The target is 3-dehydroquinate dehydratase.

Target sequence: MSSTILVIHGPNLNLLGKREPEVYGHLTLDNINRQLIAQAEQASITLDTFQSNWEGAIVDRIHQAQTEGVKLIIINPAALTHTSVALRDALLGVAIPFIEVHLSNVHAREAFRHHSYLSDKAIGVICGLGAKGYSFALDYAIEKIQPSNPN

Starting minibinder sequence: GDDDDDEDFDPDGKGAVIFIEGDADDFEDVADKAVKAVEKKRKDKNAPRVRIVFRLKSKDEDEDDEKIRAIALFFLRKVKEFAGVPVEFVFDSQ

Backbone model:
């Protein structure tokens, strides 16, 4: 079964809703994923989600997205945003358009969070809207995949 | 050059930081300010990336999500019209 849109969550995002809710909000990652799947289903689009704490697993999942014919990736790379050339190279290598998302305003936090290895190649970056950032990125992704009313 | 507290300068050397203050109820004003700011910065060879930070207020809390959504989608749609520079949209909710 091929997915048209893939949502990737980086390291530690499996802890959402359990730790530091004042920073990341109270929704669990499962809540976010279920909301995004339902949002895509309303538009008749198949969406898959993937989370890993392992850089290599995320790289492999990106490679598999090309084989599956994924049209657009929404990615919150978490800490890998600031450290991973491998993630950058995987995304560029498969040449799938992607939107970068962060739950918090990373630019209001520690200085090491201010640089992204992805943002210069992303369609765009949304920071600071919590879980809504994913939903809005998905609205755009759906629009891009379905620029007219398909039947 | 000089380390003034110029809001258009990113001290990390990653690009320019532009603050857009406005009313979420006035989408066209916010959009116009952002487009003009990006156009001004495309000519600056020392700003290879533009970060736009929105500081928006709304008169109607019940519709804040839809207004913020419209702004976010507008900027995602316009990113290719900012050709030649990456643009990062940051929403500063407080």

All structures and binding outcomes here come from computational prediction, not measurement.

## Round 1

The predicted outcome of replacing binder K to Y at position 14 and I to R at position 68 is a loss against the starting design. Loop residue K14 originally rests against target H115, and I68, in helix 2, against target L129. The variant cannot be placed reliably. A charge beside nonpolar L129 may be unfavorable, but neither replacement is tested alone.

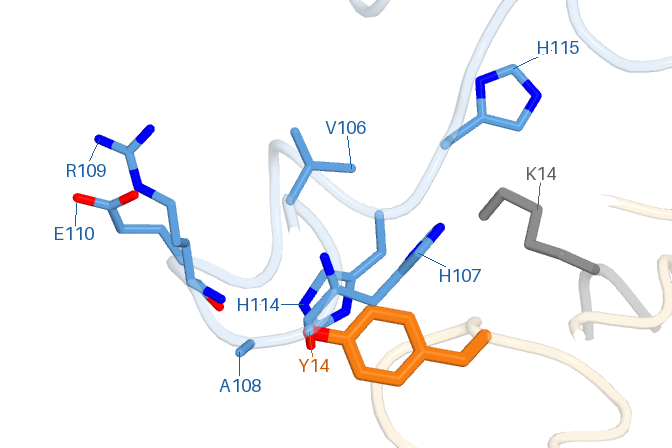
K to Y at position 14, overlaid on the earlier pose near target H107, H114 and H115, with the old side chain gray, the new one orange and target residues blue. Dashes in these pictures mark polar contacts in a single prediction; a bond that most other predictions lack is treated as absent in the text.

## Round 2

With D to L at position 65 and A to I at position 72, both in helix 2, the modelled interface binds better. L65 gives up the aspartate's salt bridge to target K132 but still contacts that residue and adds F136. I72 keeps the alanine's contact with target F136 and also reaches I126. Fuller coverage of this nonpolar patch plausibly outweighs the lost charge pair. Elsewhere, binder V87 gains a backbone hydrogen bond to target V125, while binder R51 loses its hydrogen bonds to H107 and H114. Both replacements carry forward.

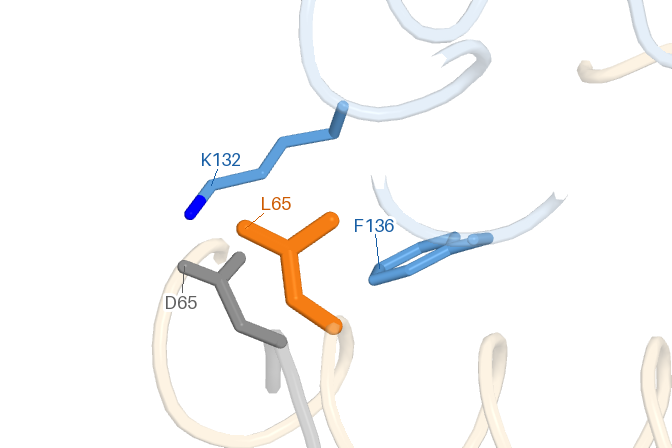
D to L at position 65, beside target K132 and F136.

## Round 3

The variant with L to Q at position 76 and F to L at position 89 is predicted to lose much affinity. Binder L76 lies against target I123 and Y140, while F89, in strand 3, contacts I126 and pairs its backbone with V125 and C127. No dependable binding arrangement emerges. A polar amide may suit the first site poorly, and leucine may underfill the second.

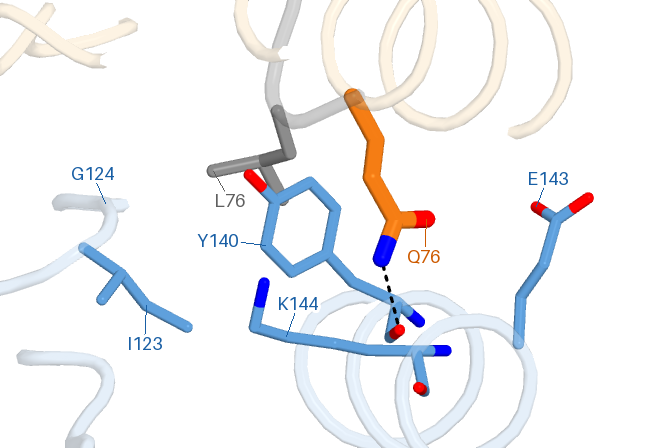
L to Q at position 76, near target I123, Y140 and E143.

## Round 4

Replacing L to I at position 76 and E to I at position 88 is expected to lower affinity sharply. The variant's placement is uncertain. Isoleucine cannot reproduce binder E88's hydrogen bond to target H107, and its branching near the backbone may fit less well than L76 against target I123 and Y140. Either could be responsible.

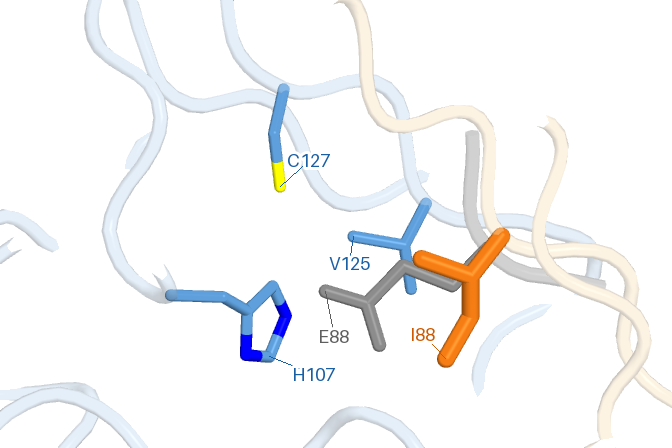
E to I at position 88, near target H107, V125 and C127.

## Round 5

Swap in V to P at position 87 and V to N at position 90, and the result is a stronger predicted binder. P87 retains the backbone hydrogen bond to target V125 and may stiffen the loop entering strand 3. N90 only grazes target H107 and C127, where valine sat against both and N105. The contacts alone do not explain the gain. Both replacements are kept.

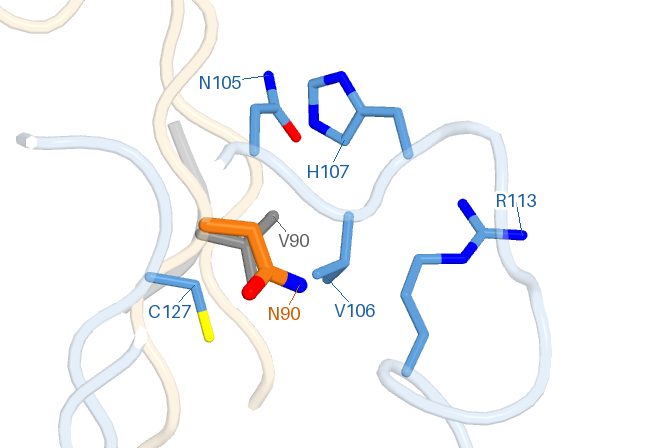
V to N at position 90, near target N105, H107 and C127.

## Round 6

The computed outcome for R to H at position 49 and K to E at position 80, relative to the best design so far, is a wash. Binder loop position 49 has no persistent target contact with either residue. In helix 2, K80 has none either, and E80 only brushes target K144, apparently too lightly for the opposite charges to matter. Neither replacement is kept.

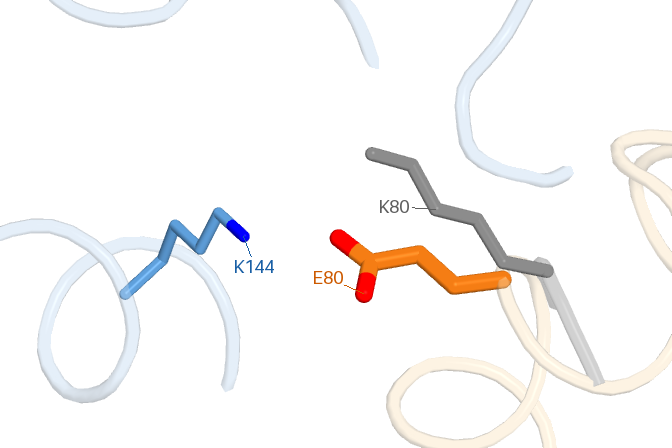
K to E at position 80, beside target K144.

## Round 7

For the variant with I to F at position 68 and F to Y at position 89, the interface is predicted to bind far worse. Binder I68 fits against target L129 and F136, and F89 against I126. The variant has no trustworthy placement, perhaps because a ring crowds the first site or a hydroxyl disturbs the second.

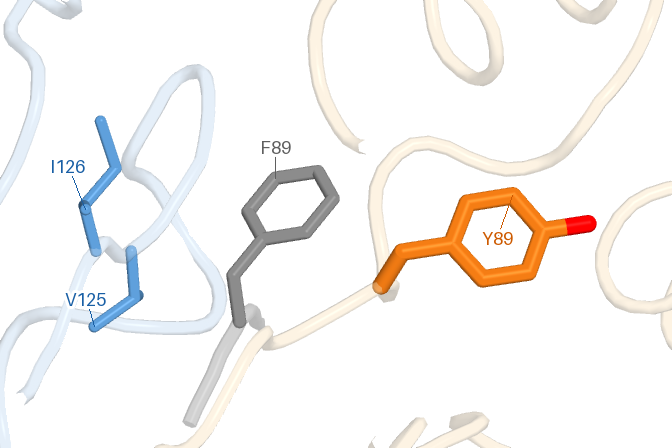
F to Y at position 89, overlaid on the earlier pose near target V125 and I126.

## Round 8

The variant with I to V at position 18, L to M at position 76 and E to K at position 81 is predicted to gain affinity. Binder positions 18 (strand 1) and 81 (helix 2) make no lasting target contact before or after. M76 keeps the leucine's contact with target Y140, trades I123 for I99, and adds a hydrogen bond from its backbone to Y140. Binder P86 loses contact with target D120. Methionine's longer, flexible chain may suit this nonpolar site, though its contribution is not isolated. All three replacements carry forward.

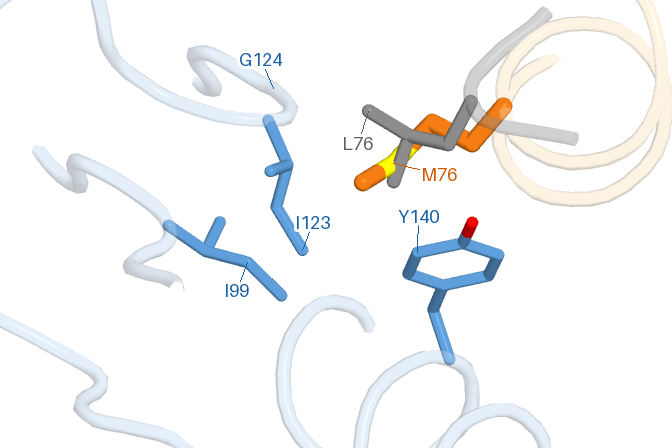
L to M at position 76, among target I99, I123 and Y140.

## Round 9

Replacing P to T at position 86 and E to V at position 88 is expected to lower affinity. Binder P86 rests on target I123, whereas T86 only skims the surrounding loop. V88 still contacts target V125 but loses the hydrogen bond to H107, a possible cost shared with round 4. New contacts from binder M76 to target I123 and from P87 to G124 evidently do not compensate.

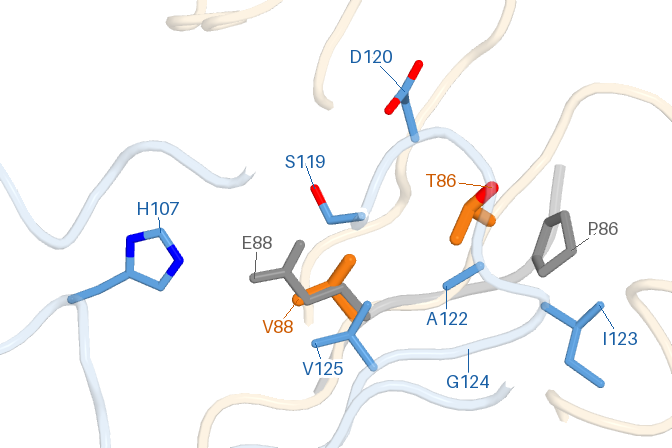
P to T at position 86 and E to V at position 88, near target H107, I123 and V125.

## Round 10

Swap in E to V at position 7 and L to I at position 56, and the binder ends up weaker in the prediction. Neither position, in a loop and strand 2 respectively, engages the target consistently before or after, so the contacts leave this loss unexplained.

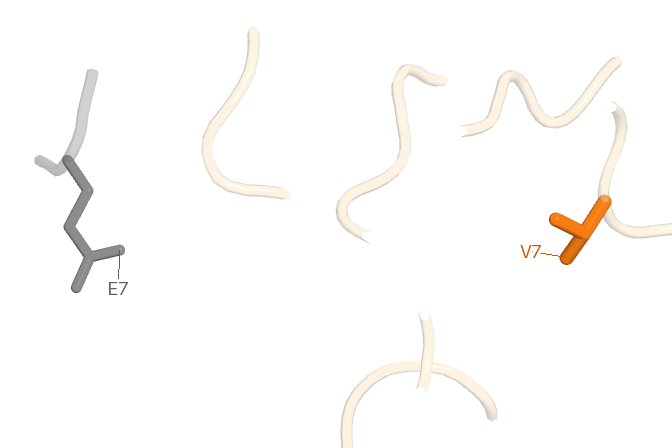
E to V at position 7, with the old binder overlaid on the new pose and no target residue near enough to draw.

## Round 11

The predicted outcome for R to M at position 51 and M to Q at position 76 is a large loss. In the best design so far, strand 2 residue R51 hydrogen bonds to the target's S119 backbone and lies against D120. Methionine cannot donate that bond, and glutamine again brings polarity to the site by target I99 and Y140. The variant's position on the target is unresolved.

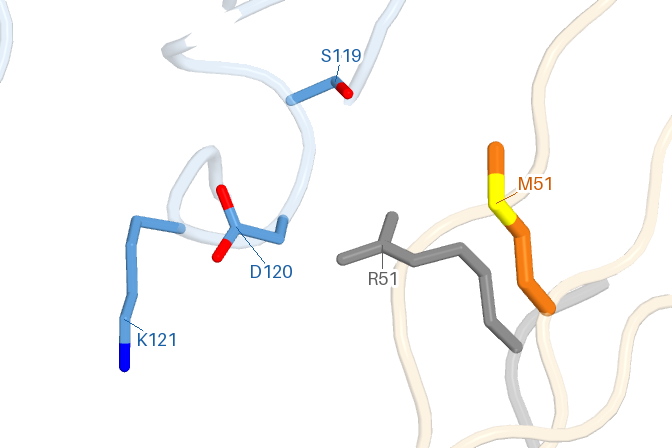
R to M at position 51, overlaid on the earlier pose near target S119, D120 and K121.

## Round 12

With P to Y at position 87 and F to V at position 91, the modelled interface binds much worse. Y87 loses the proline's backbone hydrogen bond to target V125. In strand 3, V91 keeps contact with target L129 but loses the phenylalanine's contact with G128 and its backbone bond to C127. The binder shifts, and its I68 and P86 leave target F136 and I123. Weakened strand pairing probably contributes, although binder E88 gains contacts with H107 and C127.

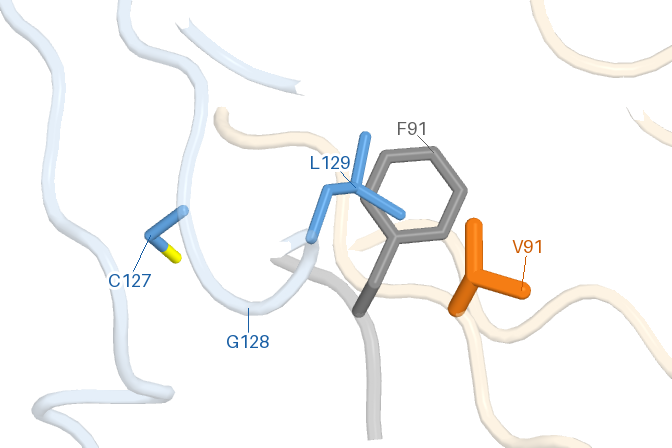
F to V at position 91, beside target C127, G128 and L129.

## Round 13

The variant with D to N at position 2 and N to T at position 90 is predicted to lose affinity. Binder loop position 2 has no stable target contact in either form. N90 now rests against target H107, while T90 also reaches N105 and C127, as valine did. The contacts do not account for the loss, but as in round 5, the design with less contact here fares better.

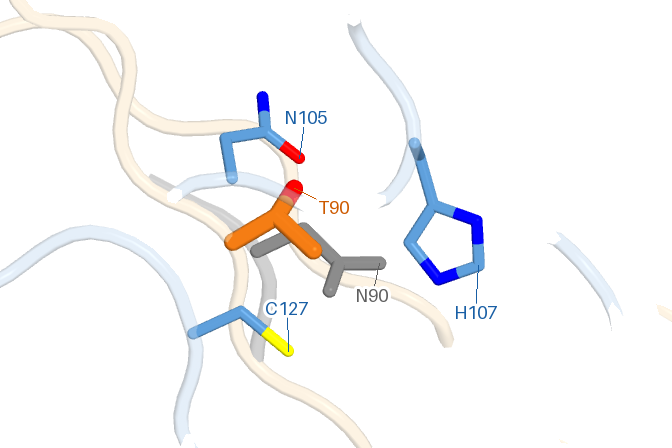
N to T at position 90, near target N105, H107 and C127.

## Round 14

Replacing E to A at position 61 and R to F at position 69, both in helix 2, is expected to reduce affinity greatly. No reliable complex is obtained. Binder E61 only grazes target G128, but R69 lies against F136 and forms a salt bridge with D139. Losing that charge pair is the likelier cause, since phenylalanine can offer only nonpolar contact.

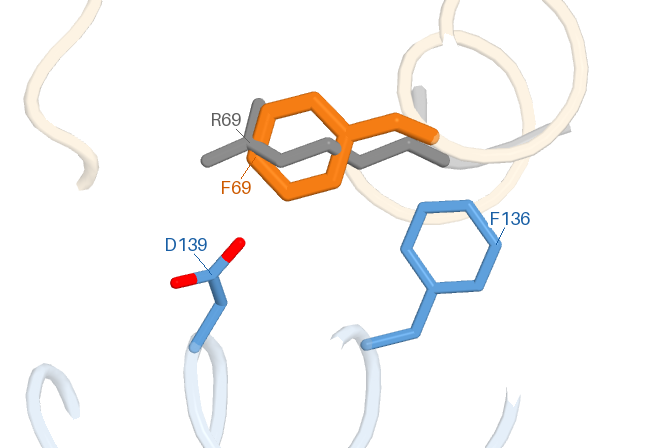
R to F at position 69, beside target F136 and D139.

## Round 15

Swap in F to P at position 9 and L to V at position 73, and the predicted binder is far weaker. Loop position 9 loses its faint contact with target D120 and K121. In helix 2, L73 sits against target D139 and Y140, whereas the shorter V73 hardly reaches Y140 and E143. Binder M76 moves from target I99 toward G124 and I126 and loses its hydrogen bond to Y140. This suggests a poorly seated helix, despite a new salt bridge from binder D62 to target K132.

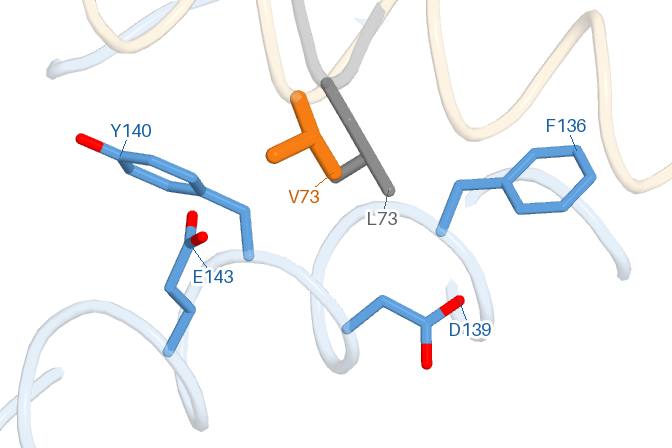
L to V at position 73, near target F136, D139, Y140 and E143.

## Round 16

The computed outcome for F to Y at position 89 and F to I at position 91 is a heavy loss. The original residues pair through their backbones with target V125 and C127, and F91 covers G128 and L129. The variant cannot be positioned with confidence, suggesting that side chains matter even where the hydrogen bonds come from the backbone.

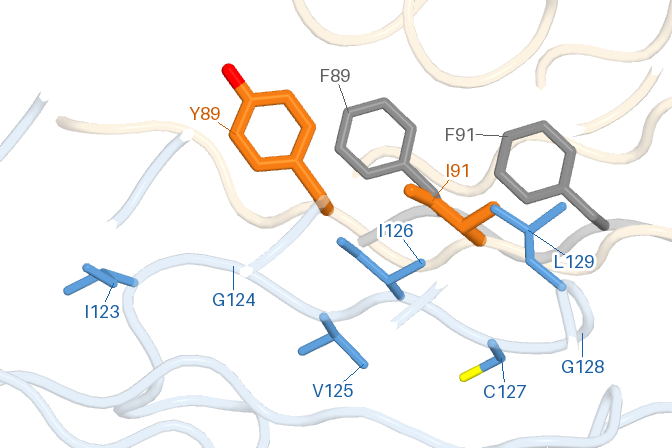
F to Y at position 89 and F to I at position 91, overlaid on the earlier pose along target I123 to L129.

## Round 17

For the variant with P to Q at position 87 and E to M at position 88, the interface is predicted to bind far worse. Its placement is unreliable. Glutamine may loosen the backbone that binder P87 presents to target V125, and methionine is a poor substitute for E88 in hydrogen bonding to target H107.

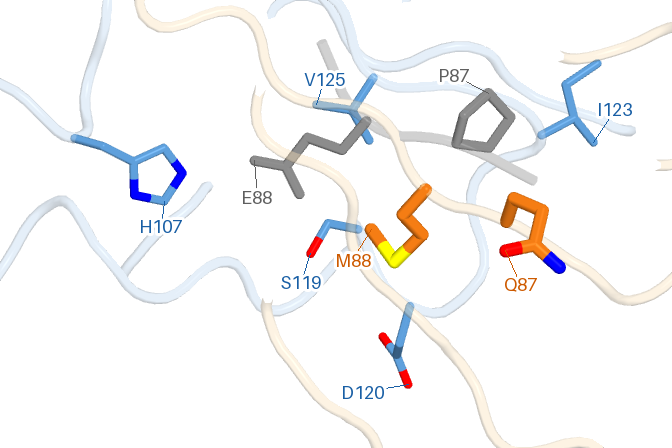
P to Q at position 87 and E to M at position 88, overlaid on the earlier pose near target H107 and V125.

## Round 18

The variant with D to V at position 2 and R to F at position 51 is expected to lose considerable affinity. No convincing binding mode appears. Binder D2 makes no regular target contact, so suspicion falls on R51: like methionine, phenylalanine offers neither a hydrogen bond to target S119 nor a positive charge beside D120.

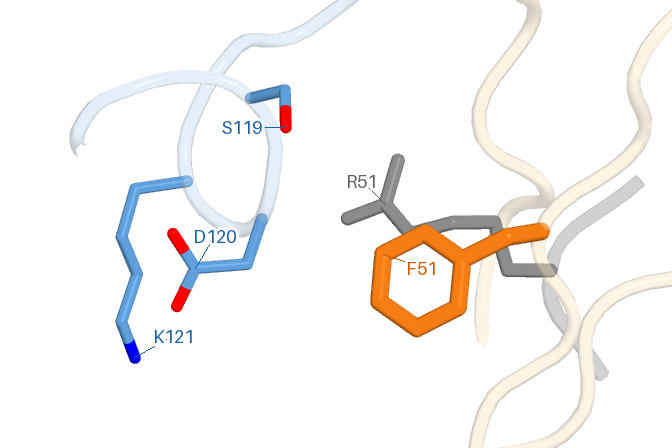
R to F at position 51, overlaid on the earlier pose near target S119, D120 and K121.

## What the predictions favor

The best design overall comes from round 8 and carries binder V18, L65, I72, M76, K81, P87 and N90. Its interface is modelled with confidence, and it is predicted to bind far better than the starting design.

Final sequence: GDDDDDEDFDPDGKGAVVFIEGDADDFEDVADKAVKAVEKKRKDKNAPRVRIVFRLKSKDEDEDLEKIRAIILFFMRKVKKFAGVPPEFNFDSQ

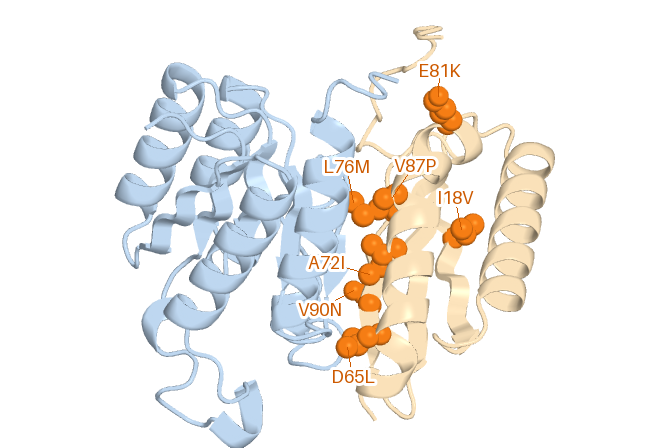
The final complex, with the target pale blue, the binder pale orange and side chains that differ from the start as orange spheres.

The predictions favor a binder that pairs a strand with target V125 to C127 and lays a helix over the neighboring nonpolar surface. On the helix, they favor aliphatic L65, I68 and I72 around target F136, and L73 and M76 against Y140. Binder R69 and R77 complement the acidic edge at target D139 and E143.

Along the strand and its entry loop, the preferred residues are proline at 86 and 87, phenylalanine at 89 and 91, and polar E88 and N90 facing target H107. Binder R51 adds a hydrogen bond donor and positive charge at target S119 and D120.

The predictions argue against charge or an aromatic ring at binder position 68, a shorter side chain at 73, glutamine or isoleucine at 76, nonpolar residues at 51, 69 or 88, and replacing either strand phenylalanine or either proline. Because every round changes several residues together, these individual preferences remain inferences.